Side chains at the interface of a minibinder and peptide deformylase

The target is a bacterial peptide deformylase: MPVRAVVRLPERVLKLRSEELRGRSPEDLIADLIDTMRASPACVGLASPQLGVNRRVIVVDVTNHPKTKTCHGLVCLVDPVVIDSSGREVGREGCMSVPDLTANVTRAQRVVVQGVDQHGSLRVVATDAFEARALQHEIDHLDGLLILDRVTSPSTDVFRRQTYR

The starting design is a minibinder of 75 residues: RKIFKVTVTDEDGNIITLQATNGAYLYYQIYLKFVEKDLELYEEAKAQLEEQSKDESDDDKDEDSYYYNSYYYRR

Here is the predicted structure of the unmutated complex.
Amino acid sequence: MPVRAVVRLPERVLKLRSEELRGRSPEDLIADLIDTMRASPACVGLASPQLGVNRRVIVVDVTNHPKTKTCHGLVCLVDPVVIDSSGREVGREGCMSVPDLTANVTRAQRVVVQGVDQHGSLRVVATDAFEARALQHEIDHLDGLLILDRVTSPSTDVFRRQTYR
Amino acid sequence: RKIFKVTVTDEDGNIITLQATNGAYLYYQIYLKFVEKDLELYEEAKAQLEEQSKDESDDDKDEDSYYYNSYYYRR
Repeated sequence: MPVRAVVRLPERVLKLRSEELRGRSPEDLIADLIDTMRASPACVGLASPQLGVNRRVIVVDVTNHPKTKTCHGLVCLVDPVVIDSSGREVGREGCMSVPDLTANVTRAQRVVVQGVDQHGSLRVVATDAFEARALQHEIDHLDGLLILDRVTSPSTDVFRRQTYR
Repeated sequence: RKIFKVTVTDEDGNIITLQATNGAYLYYQIYLKFVEKDLELYEEAKAQLEEQSKDESDDDKDEDSYYYNSYYYRR
């Protein structure tokens, strides 16, 4: 089981623009992303830079999130692009690569994302709500953007992560 | 009211001071100022903030805290 360590700030790969694969589907990288996501408590998505890999691959699965009404199950996308979006919604997001904080982040309510799936086939995902938020979060990682880069009122919209004592 | 404050000196000898009444906001300022420009100062400033922040309560709620590569408190 290739569960891998999740990269944290200030590792530089988190701030780079990730490189496209241009039609290849990297089976080993995709498997590593899925295995790491599934092994991480409460994790609903992961992007290749978080494994130290400067490639444009994401995985998302919001199936078990309490706020999910409907979703597409496991979504794996290579070279994903948001081809349409609408609406705005503020929501709290956290990130394993920024473990000390959460933030209120505005995202589009609805997105259409196009990419190549784990089998090498074109996939188009039209979605909304929490799944749309998760997809936008993971796509940001591919552009070197973190939740901290999406805060508009940082004095009021950034929070310390609660820990058990 | 508590003031969180970090002070570092850059390679040119300039003293840089960042402060806030909110530790999370100070971390945000450290991120913006240093993460892409000077990793040594980033680490130094973050360590100062972490020392000042020991034993503080988190201000997130358990059920509202989510990682997009995780969500918090229920497995």

Every complex here is a computed model, and every binding outcome is a prediction drawn from it, with nothing measured.

The site is made largely of target loops. The binder's first helix lies against the target's Leu101 and the stretch from Leu146 to Arg160, its second helix passes the target's Pro10 and Asp100, and a long tail rich in acidic residues and tyrosines runs past the target's Arg161 and Arg92 towards Met96. Each round makes substitutions in the template, meaning the best design so far.

We begin with Ser57Pro + Asp58Pro, in the tail. Ser57 has no steady partner, while Asp58 rests on the target's Arg161 and Gln162 and hydrogen bonds to the backbone of Gln162 and Thr163. Would you tag this variant better, worse or a tie?

Better, by prediction, and it becomes the template. Pro58 keeps only the contact with Arg161, but the backbones of the binder's Pro57 and Glu56 now hydrogen bond to the target's Arg160. Proline restricts backbone rotation, so the pair may hold a floppy segment in a useful shape, though we cannot divide the credit.

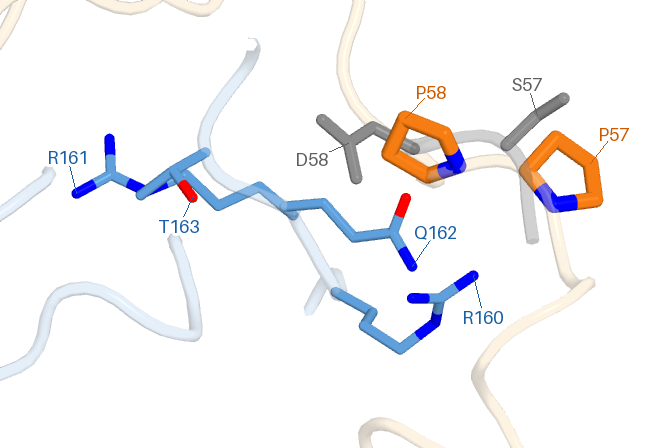
Ser57Pro + Asp58Pro beside the target's Arg160, Arg161, Gln162 and Thr163, with old side chains grey, new ones orange and target residues blue. The close-ups each come from a single predicted structure, whose polar contacts are dashed; only those that persist from model to model count as bonds in the text.

On the binder's second helix, Ser53 only grazes the target's Arg160, the residue that Pro57 holds through its backbone. How would binding shift if the template took on Ser53Gln + Pro57Glu?

It is not expected to shift, so the template stays. Gln53 lies against Arg160, and Glu57 keeps the backbone hydrogen bond. That bond evidently does not require proline at position 57.

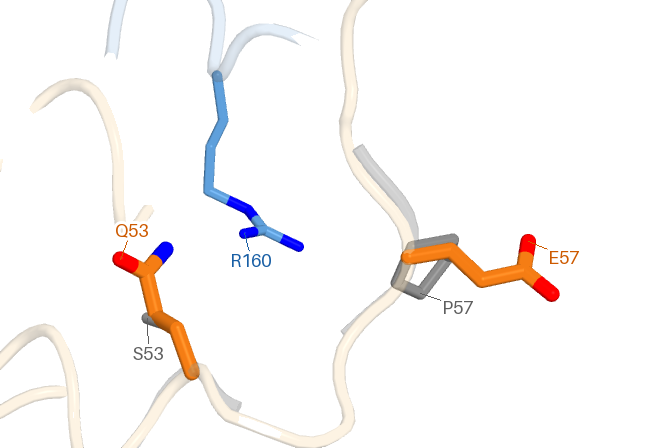
Ser53Gln + Pro57Glu beside the target's Arg160.

The binder's Tyr25 sits on the target's Pro154 and Ser155, and its Ser70 touches the target's Met96 and hydrogen bonds to the backbone of Gly94. Suppose we swap in Tyr25Arg + Ser70Asn. Is that an upgrade?

No, the prediction is more of a wash, and neither is kept. Arg25 trades the Pro154 contact for a hydrogen bond to the Ser155 backbone, while Asn70 finds no lasting partner. Gains and losses may simply cancel.

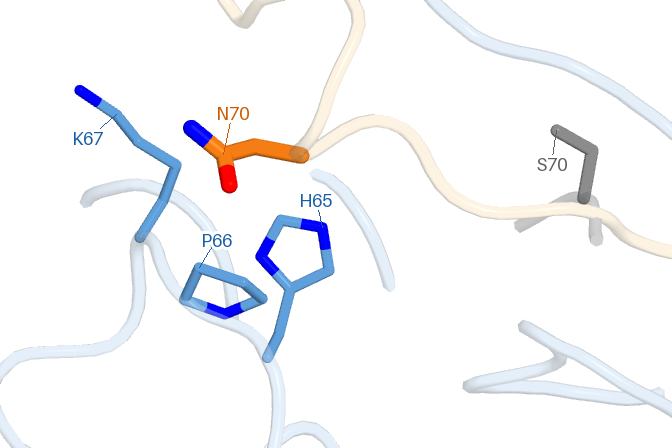
Ser70Asn near the target's His65, Pro66 and Lys67, with the old binder laid onto the new pose.

In the tail, Tyr67 leans on the target's Glu93. Is complex formation favoured or disfavoured by Tyr67Phe, which removes just a hydroxyl?

Neither, in the models, and the template stands. The binder shifts on the target, and Phe67 has no steady contact. Since losing Glu93 carries no apparent cost, that contact probably contributes little.

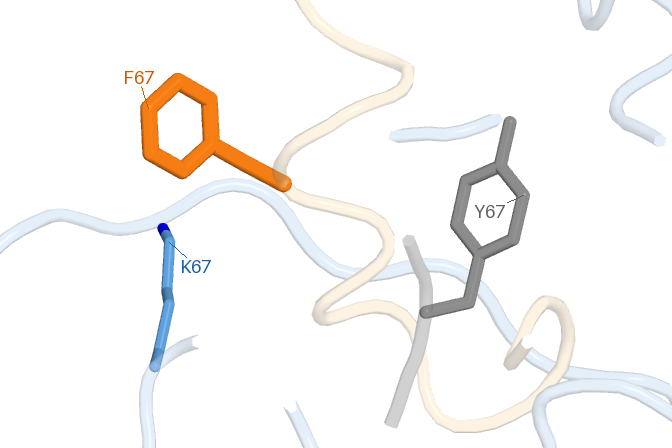
Tyr67Phe near the target's Lys67, with the old binder superimposed on the new pose.

Next comes Tyr28Met + Glu56Trp. Tyr28, on the first helix, presses against the target's Leu148 and Pro154, and the Glu56 backbone bonds to the target's Arg160. Does this pair raise binding?

It doesn't; it lowers predicted binding sharply and is dropped. Met28 reaches the same partners, but Trp56 lies against Arg160 without the hydrogen bond. The pose moves, and the binder's Asp59 and Asp60 lose their packing against Arg160 and Arg161 respectively. A flexible methionine may be a poor stand-in for a broad ring, or the bulky tryptophan may dislodge the tail, or both.

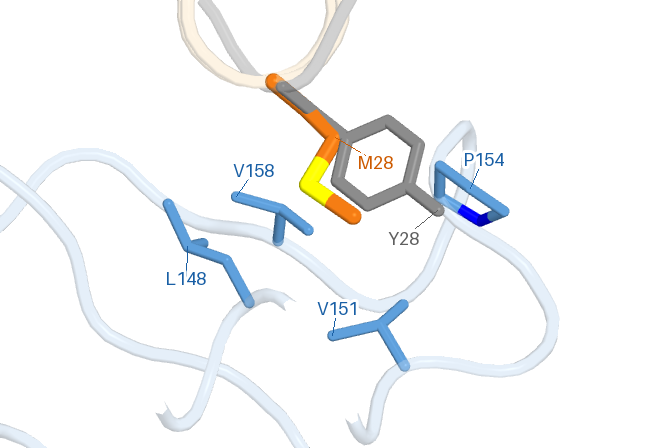
Tyr28Met among the target's Leu148, Val151, Pro154 and Val158.

Consider Asp64Ala + Arg74Tyr, both in the tail. Asp64 just brushes the target's Arg92, and Arg74 holds nothing consistently. Better, worse or a tie?

A computed tie, which leaves the template alone. In a shifted pose, Ala64 has no regular partner and Tyr74 settles against the target's Arg8 and Met96. A new contact need not make a better design.

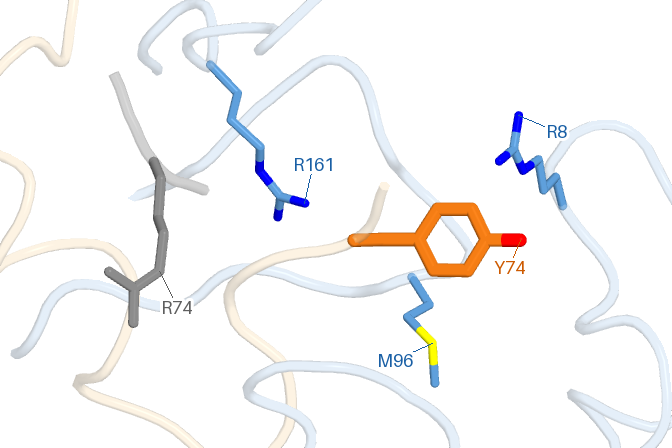
Arg74Tyr with the target's Arg8, Met96 and Arg161, the old binder overlaid on the new pose.

The binder's Glu56 has its backbone bond to the target's Arg160, and Tyr73 rests on the target's Tyr164. Which way would binding move with Glu56Arg + Tyr73Phe?

Neither way, the models suggest, and the template is unchanged. The pose shifts and Phe73 only skims the target's Arg92, while Arg56 preserves the bond to Arg160. The charge reversal is plausibly tolerated because position 56 makes that bond with its main chain.

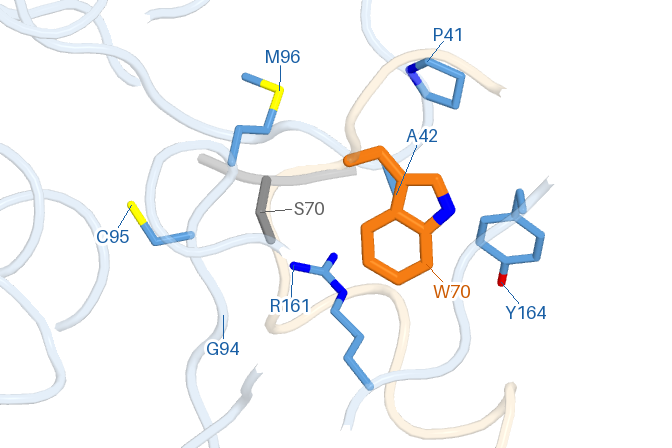
Ser70Trp, a substitution from a separate round, with the target's Gly94, Cys95 and Met96.

That round is Tyr31Glu + Ser70Trp, made on the same template. Tyr31 nestles among the target's Leu9, Leu146, Leu148 and Asp149 and hydrogen bonds to Lys15 and Asp149, while Ser70 meets the target's Gly94 and Met96. Would this swap be an upgrade?

No, it is a large predicted downgrade and is discarded. The binder can no longer be placed reliably, so there are no new contacts to read. Putting a carboxylate among leucines and beside an aspartate is a likely cause, but the bulk of Trp70 may also contribute.

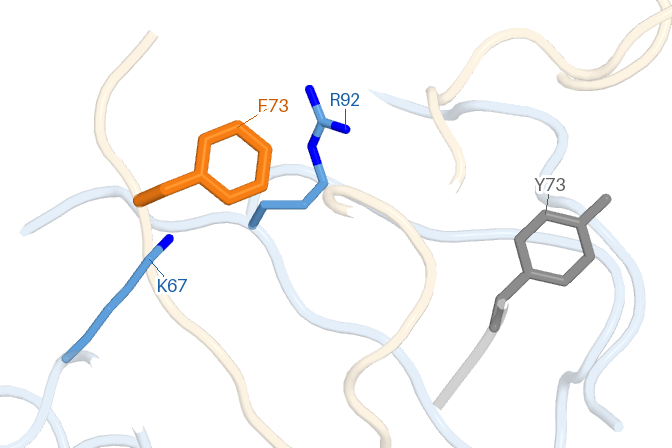
Tyr73Phe, from the Glu56Arg + Tyr73Phe variant, near the target's Lys67 and Arg92, with the old binder laid onto the new pose.

The binder's Tyr71 makes only glancing contact with the target's Pro41, Ala42, Met96, Arg161 and Tyr164, and Arg74 has no fixed partner. Does Tyr71Ser + Arg74Ile favour or disfavour the complex?

Neither; predicted formation is unaffected, and we keep the template. The pose changes, bringing Ser71 against the target's Phe130 and leaving Ile74 free. The far end of the tail seems to have several arrangements of similar worth.

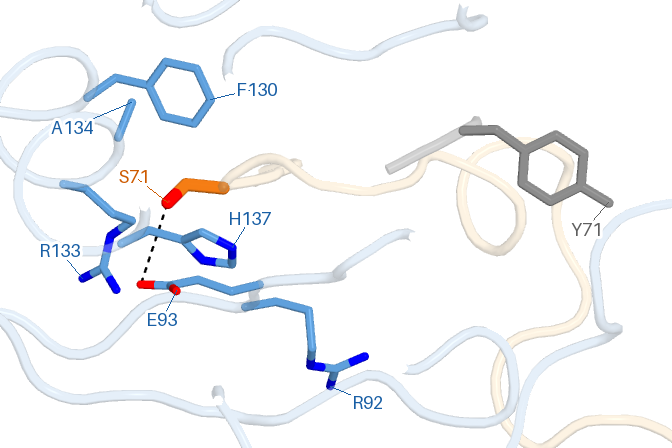
Tyr71Ser near the target's Glu93, Phe130 and Arg133, with the old binder superimposed on the new pose.

Now take Asn22Arg + Ser53Val. Asn22, just before the first helix, lightly touches the target's Ser155, as Ser53 does the target's Arg160. Would you say this raises binding?

It does in the prediction, and this becomes the template. Arg22 hydrogen bonds to the target backbone at Ser155 and Val158, and Val53 both lies against Arg160 and bonds to it through its own backbone. As the pose adjusts, the binder's Tyr27 reaches Arg160 and Tyr28 reaches Val158. Arginine's length and hydrogen bond donors suit exposed backbone carbonyls, and valine suits the hydrocarbon part of Arg160, so either could explain the gain.

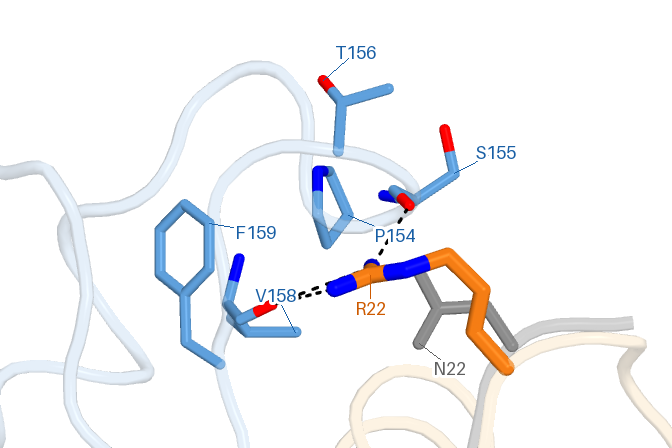
Asn22Arg beside the target's Pro154, Ser155, Thr156, Val158 and Phe159.

The binder's Ala24 tucks against the target's Val158, Phe159 and Arg160. Which tag fits Ala24Val: better, worse or tie?

Worse, as computed, so alanine stays. Val24 keeps those neighbours and adds the target's Leu101, but the binder shifts, and Tyr27 and Tyr28 lose the contacts they have just gained. The branched side chain probably props the helix away where a methyl fits closely.

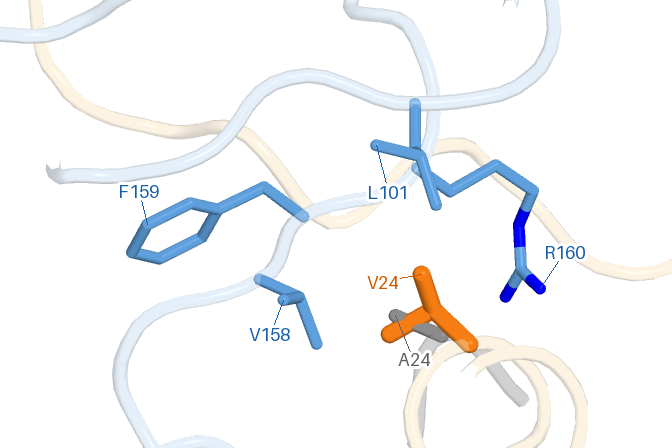
Ala24Val among the target's Leu101, Val158, Phe159 and Arg160.

One turn along from Ala24 and its seat on Val158 to Arg160, the binder's Tyr27 covers the target's Asp100, Leu101 and Arg160. How would binding respond to Ala24Asn + Tyr27Leu?

It is predicted to weaken greatly, and the pair is rejected. Asn24 hydrogen bonds to the Val158 backbone but gives up alanine's packing, and Leu27 falls short of Arg160. In the altered pose, Arg22 loses its bond to Val158, and Tyr31 loses packing against the target's Leu146 and Asp149. This fits a cramped position 24, though the missing ring at 27 may share the blame.

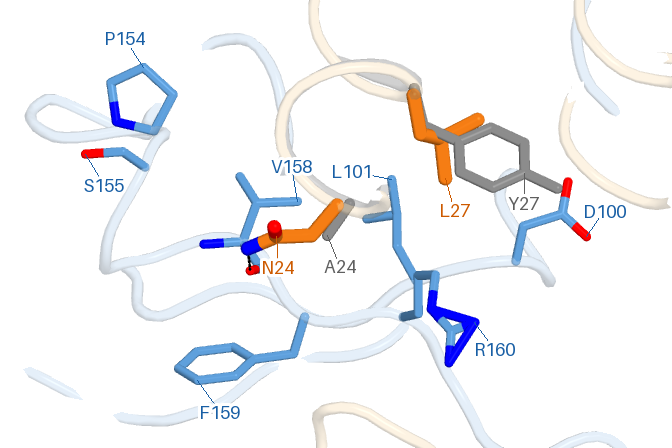
Ala24Asn + Tyr27Leu with the target's Asp100, Leu101, Val158, Phe159 and Arg160.

Early in the second helix, Leu39 touches the target's Pro10. Suppose we make Leu39Pro. Is that an upgrade?

Yes, a predicted upgrade, and it joins the template. Pro39 still meets Pro10, and the binder's Tyr42 gains the target's Leu9. Proline disrupts the middle of a helix but is often comfortable in the first turn, where it may steady the local shape.

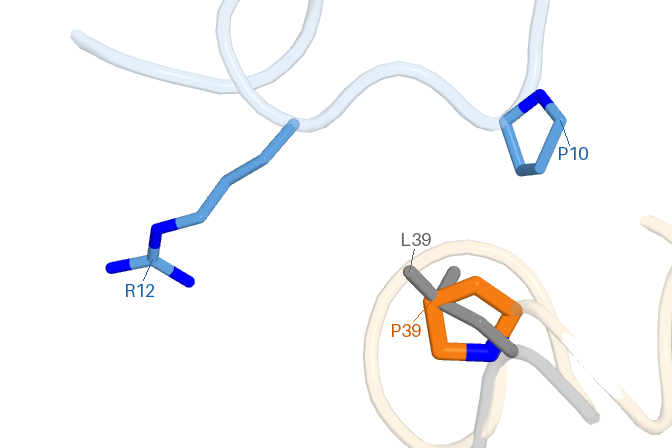
Leu39Pro beside the target's Pro10 and Arg12.

In this template, Ala24 still sits on the target's Val158 to Arg160, and Tyr71 lies on the target's Tyr164. Is complex formation favoured or disfavoured by Ala24Val + Tyr71Trp?

Disfavoured, the models say, so the template holds. Trp71 spreads over a target patch including Glu93, Phe130, Arg133 and His137, and its backbone bonds to the target's His65. Val24 again adds Leu101, while Arg22 loses its hydrogen bonds and Tyr28 loses Val158. Valine alone is already unfavourable, so it is the likely culprit, and the tryptophan's broad contact does not rescue it.

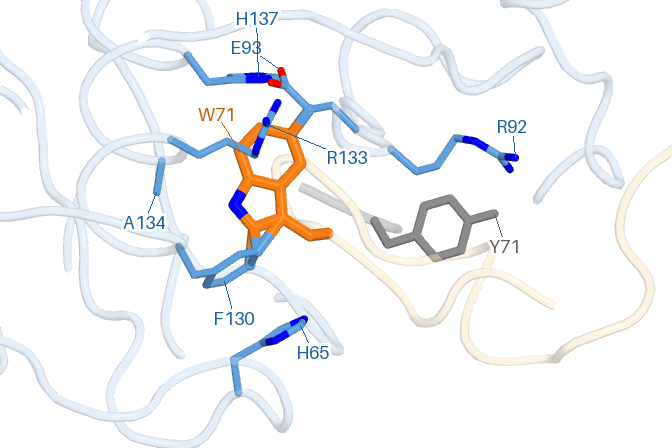
Tyr71Trp with the target's His65, Glu93, Phe130, Arg133 and His137, the old binder overlaid on the new pose.

The binder's Lys46 forms a salt bridge with the target's Asp100, and Val53 holds the target's Arg160 by packing and a backbone bond. Does Lys46Ser + Val53Glu raise binding?

It doesn't; modelled binding falls, and neither is kept. Ser46 loses touch with Asp100. Glu53 still lies against Arg160 and gains a salt bridge to it, but the backbone bonds from positions 53 and 56 disappear. The new ion pair apparently cannot repay the combined losses.

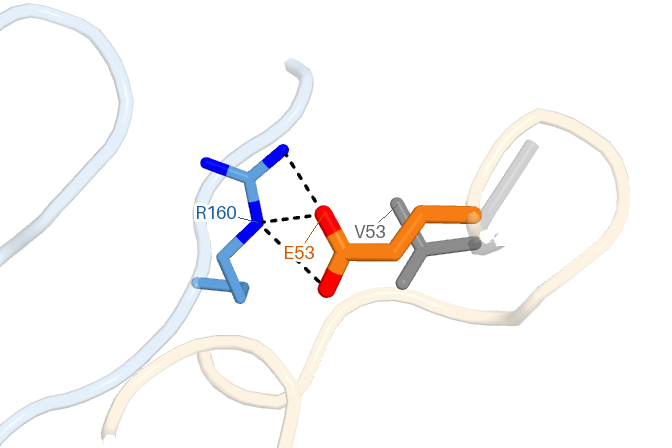
Val53Glu beside the target's Arg160.

On the second helix, Tyr42 spans the target's Leu9 and Pro10. Is Tyr42Thr better, worse or a tie?

Worse, by prediction, so tyrosine remains. Thr42 reaches only Pro10, and the binder's Tyr31 loses the target's Leu146. Threonine is probably too short to cover this nonpolar patch.

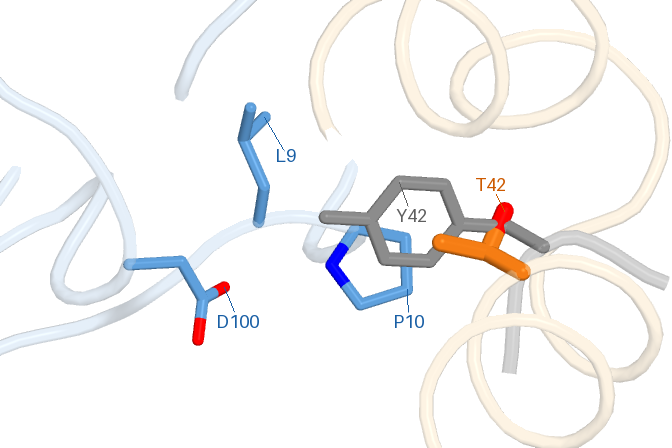
Tyr42Thr with the target's Leu9, Pro10 and Asp100.

The best design overall carries Asn22Arg + Leu39Pro + Ser53Val + Ser57Pro + Asp58Pro. It has a confidently modelled interface and is predicted to bind far better than the start.

Its sequence is: RKIFKVTVTDEDGNIITLQATRGAYLYYQIYLKFVEKDPELYEEAKAQLEEQVKDEPPDDKDEDSYYYNSYYYRR

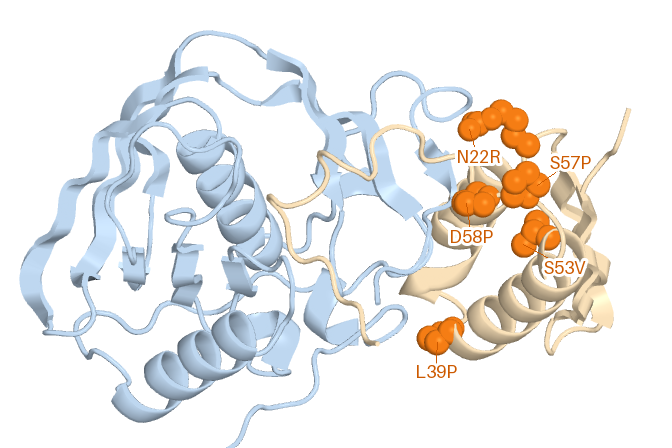
The whole final complex, with the target pale blue, the binder pale orange and the side chains that differ from the start as orange spheres.

So what does this target want from a binder? The predictions favour a closely seated first helix, with a small alanine at 24 and tyrosines at 27, 28 and 31, although those rings are only ever replaced alongside another substitution. They favour a long hydrogen bond donor at 22 facing the target backbone, and proline at 39 with an aromatic ring at 42 by the target's Leu9 and Pro10. On the evidence of paired substitutions, they also favour lysine at 46 opposite the target's Asp100, valine at 53, and a proline-stiffened segment at 57 and 58, so that the binder's backbone can engage the target's Arg160.

They disfavour larger residues at 24, a short one at 42, and variants that put an acid at 31 or give up backbone bonds to Arg160. Fresh contacts from the binder's tail beyond position 63 bring no predicted gain in any variant here, however extensive they look.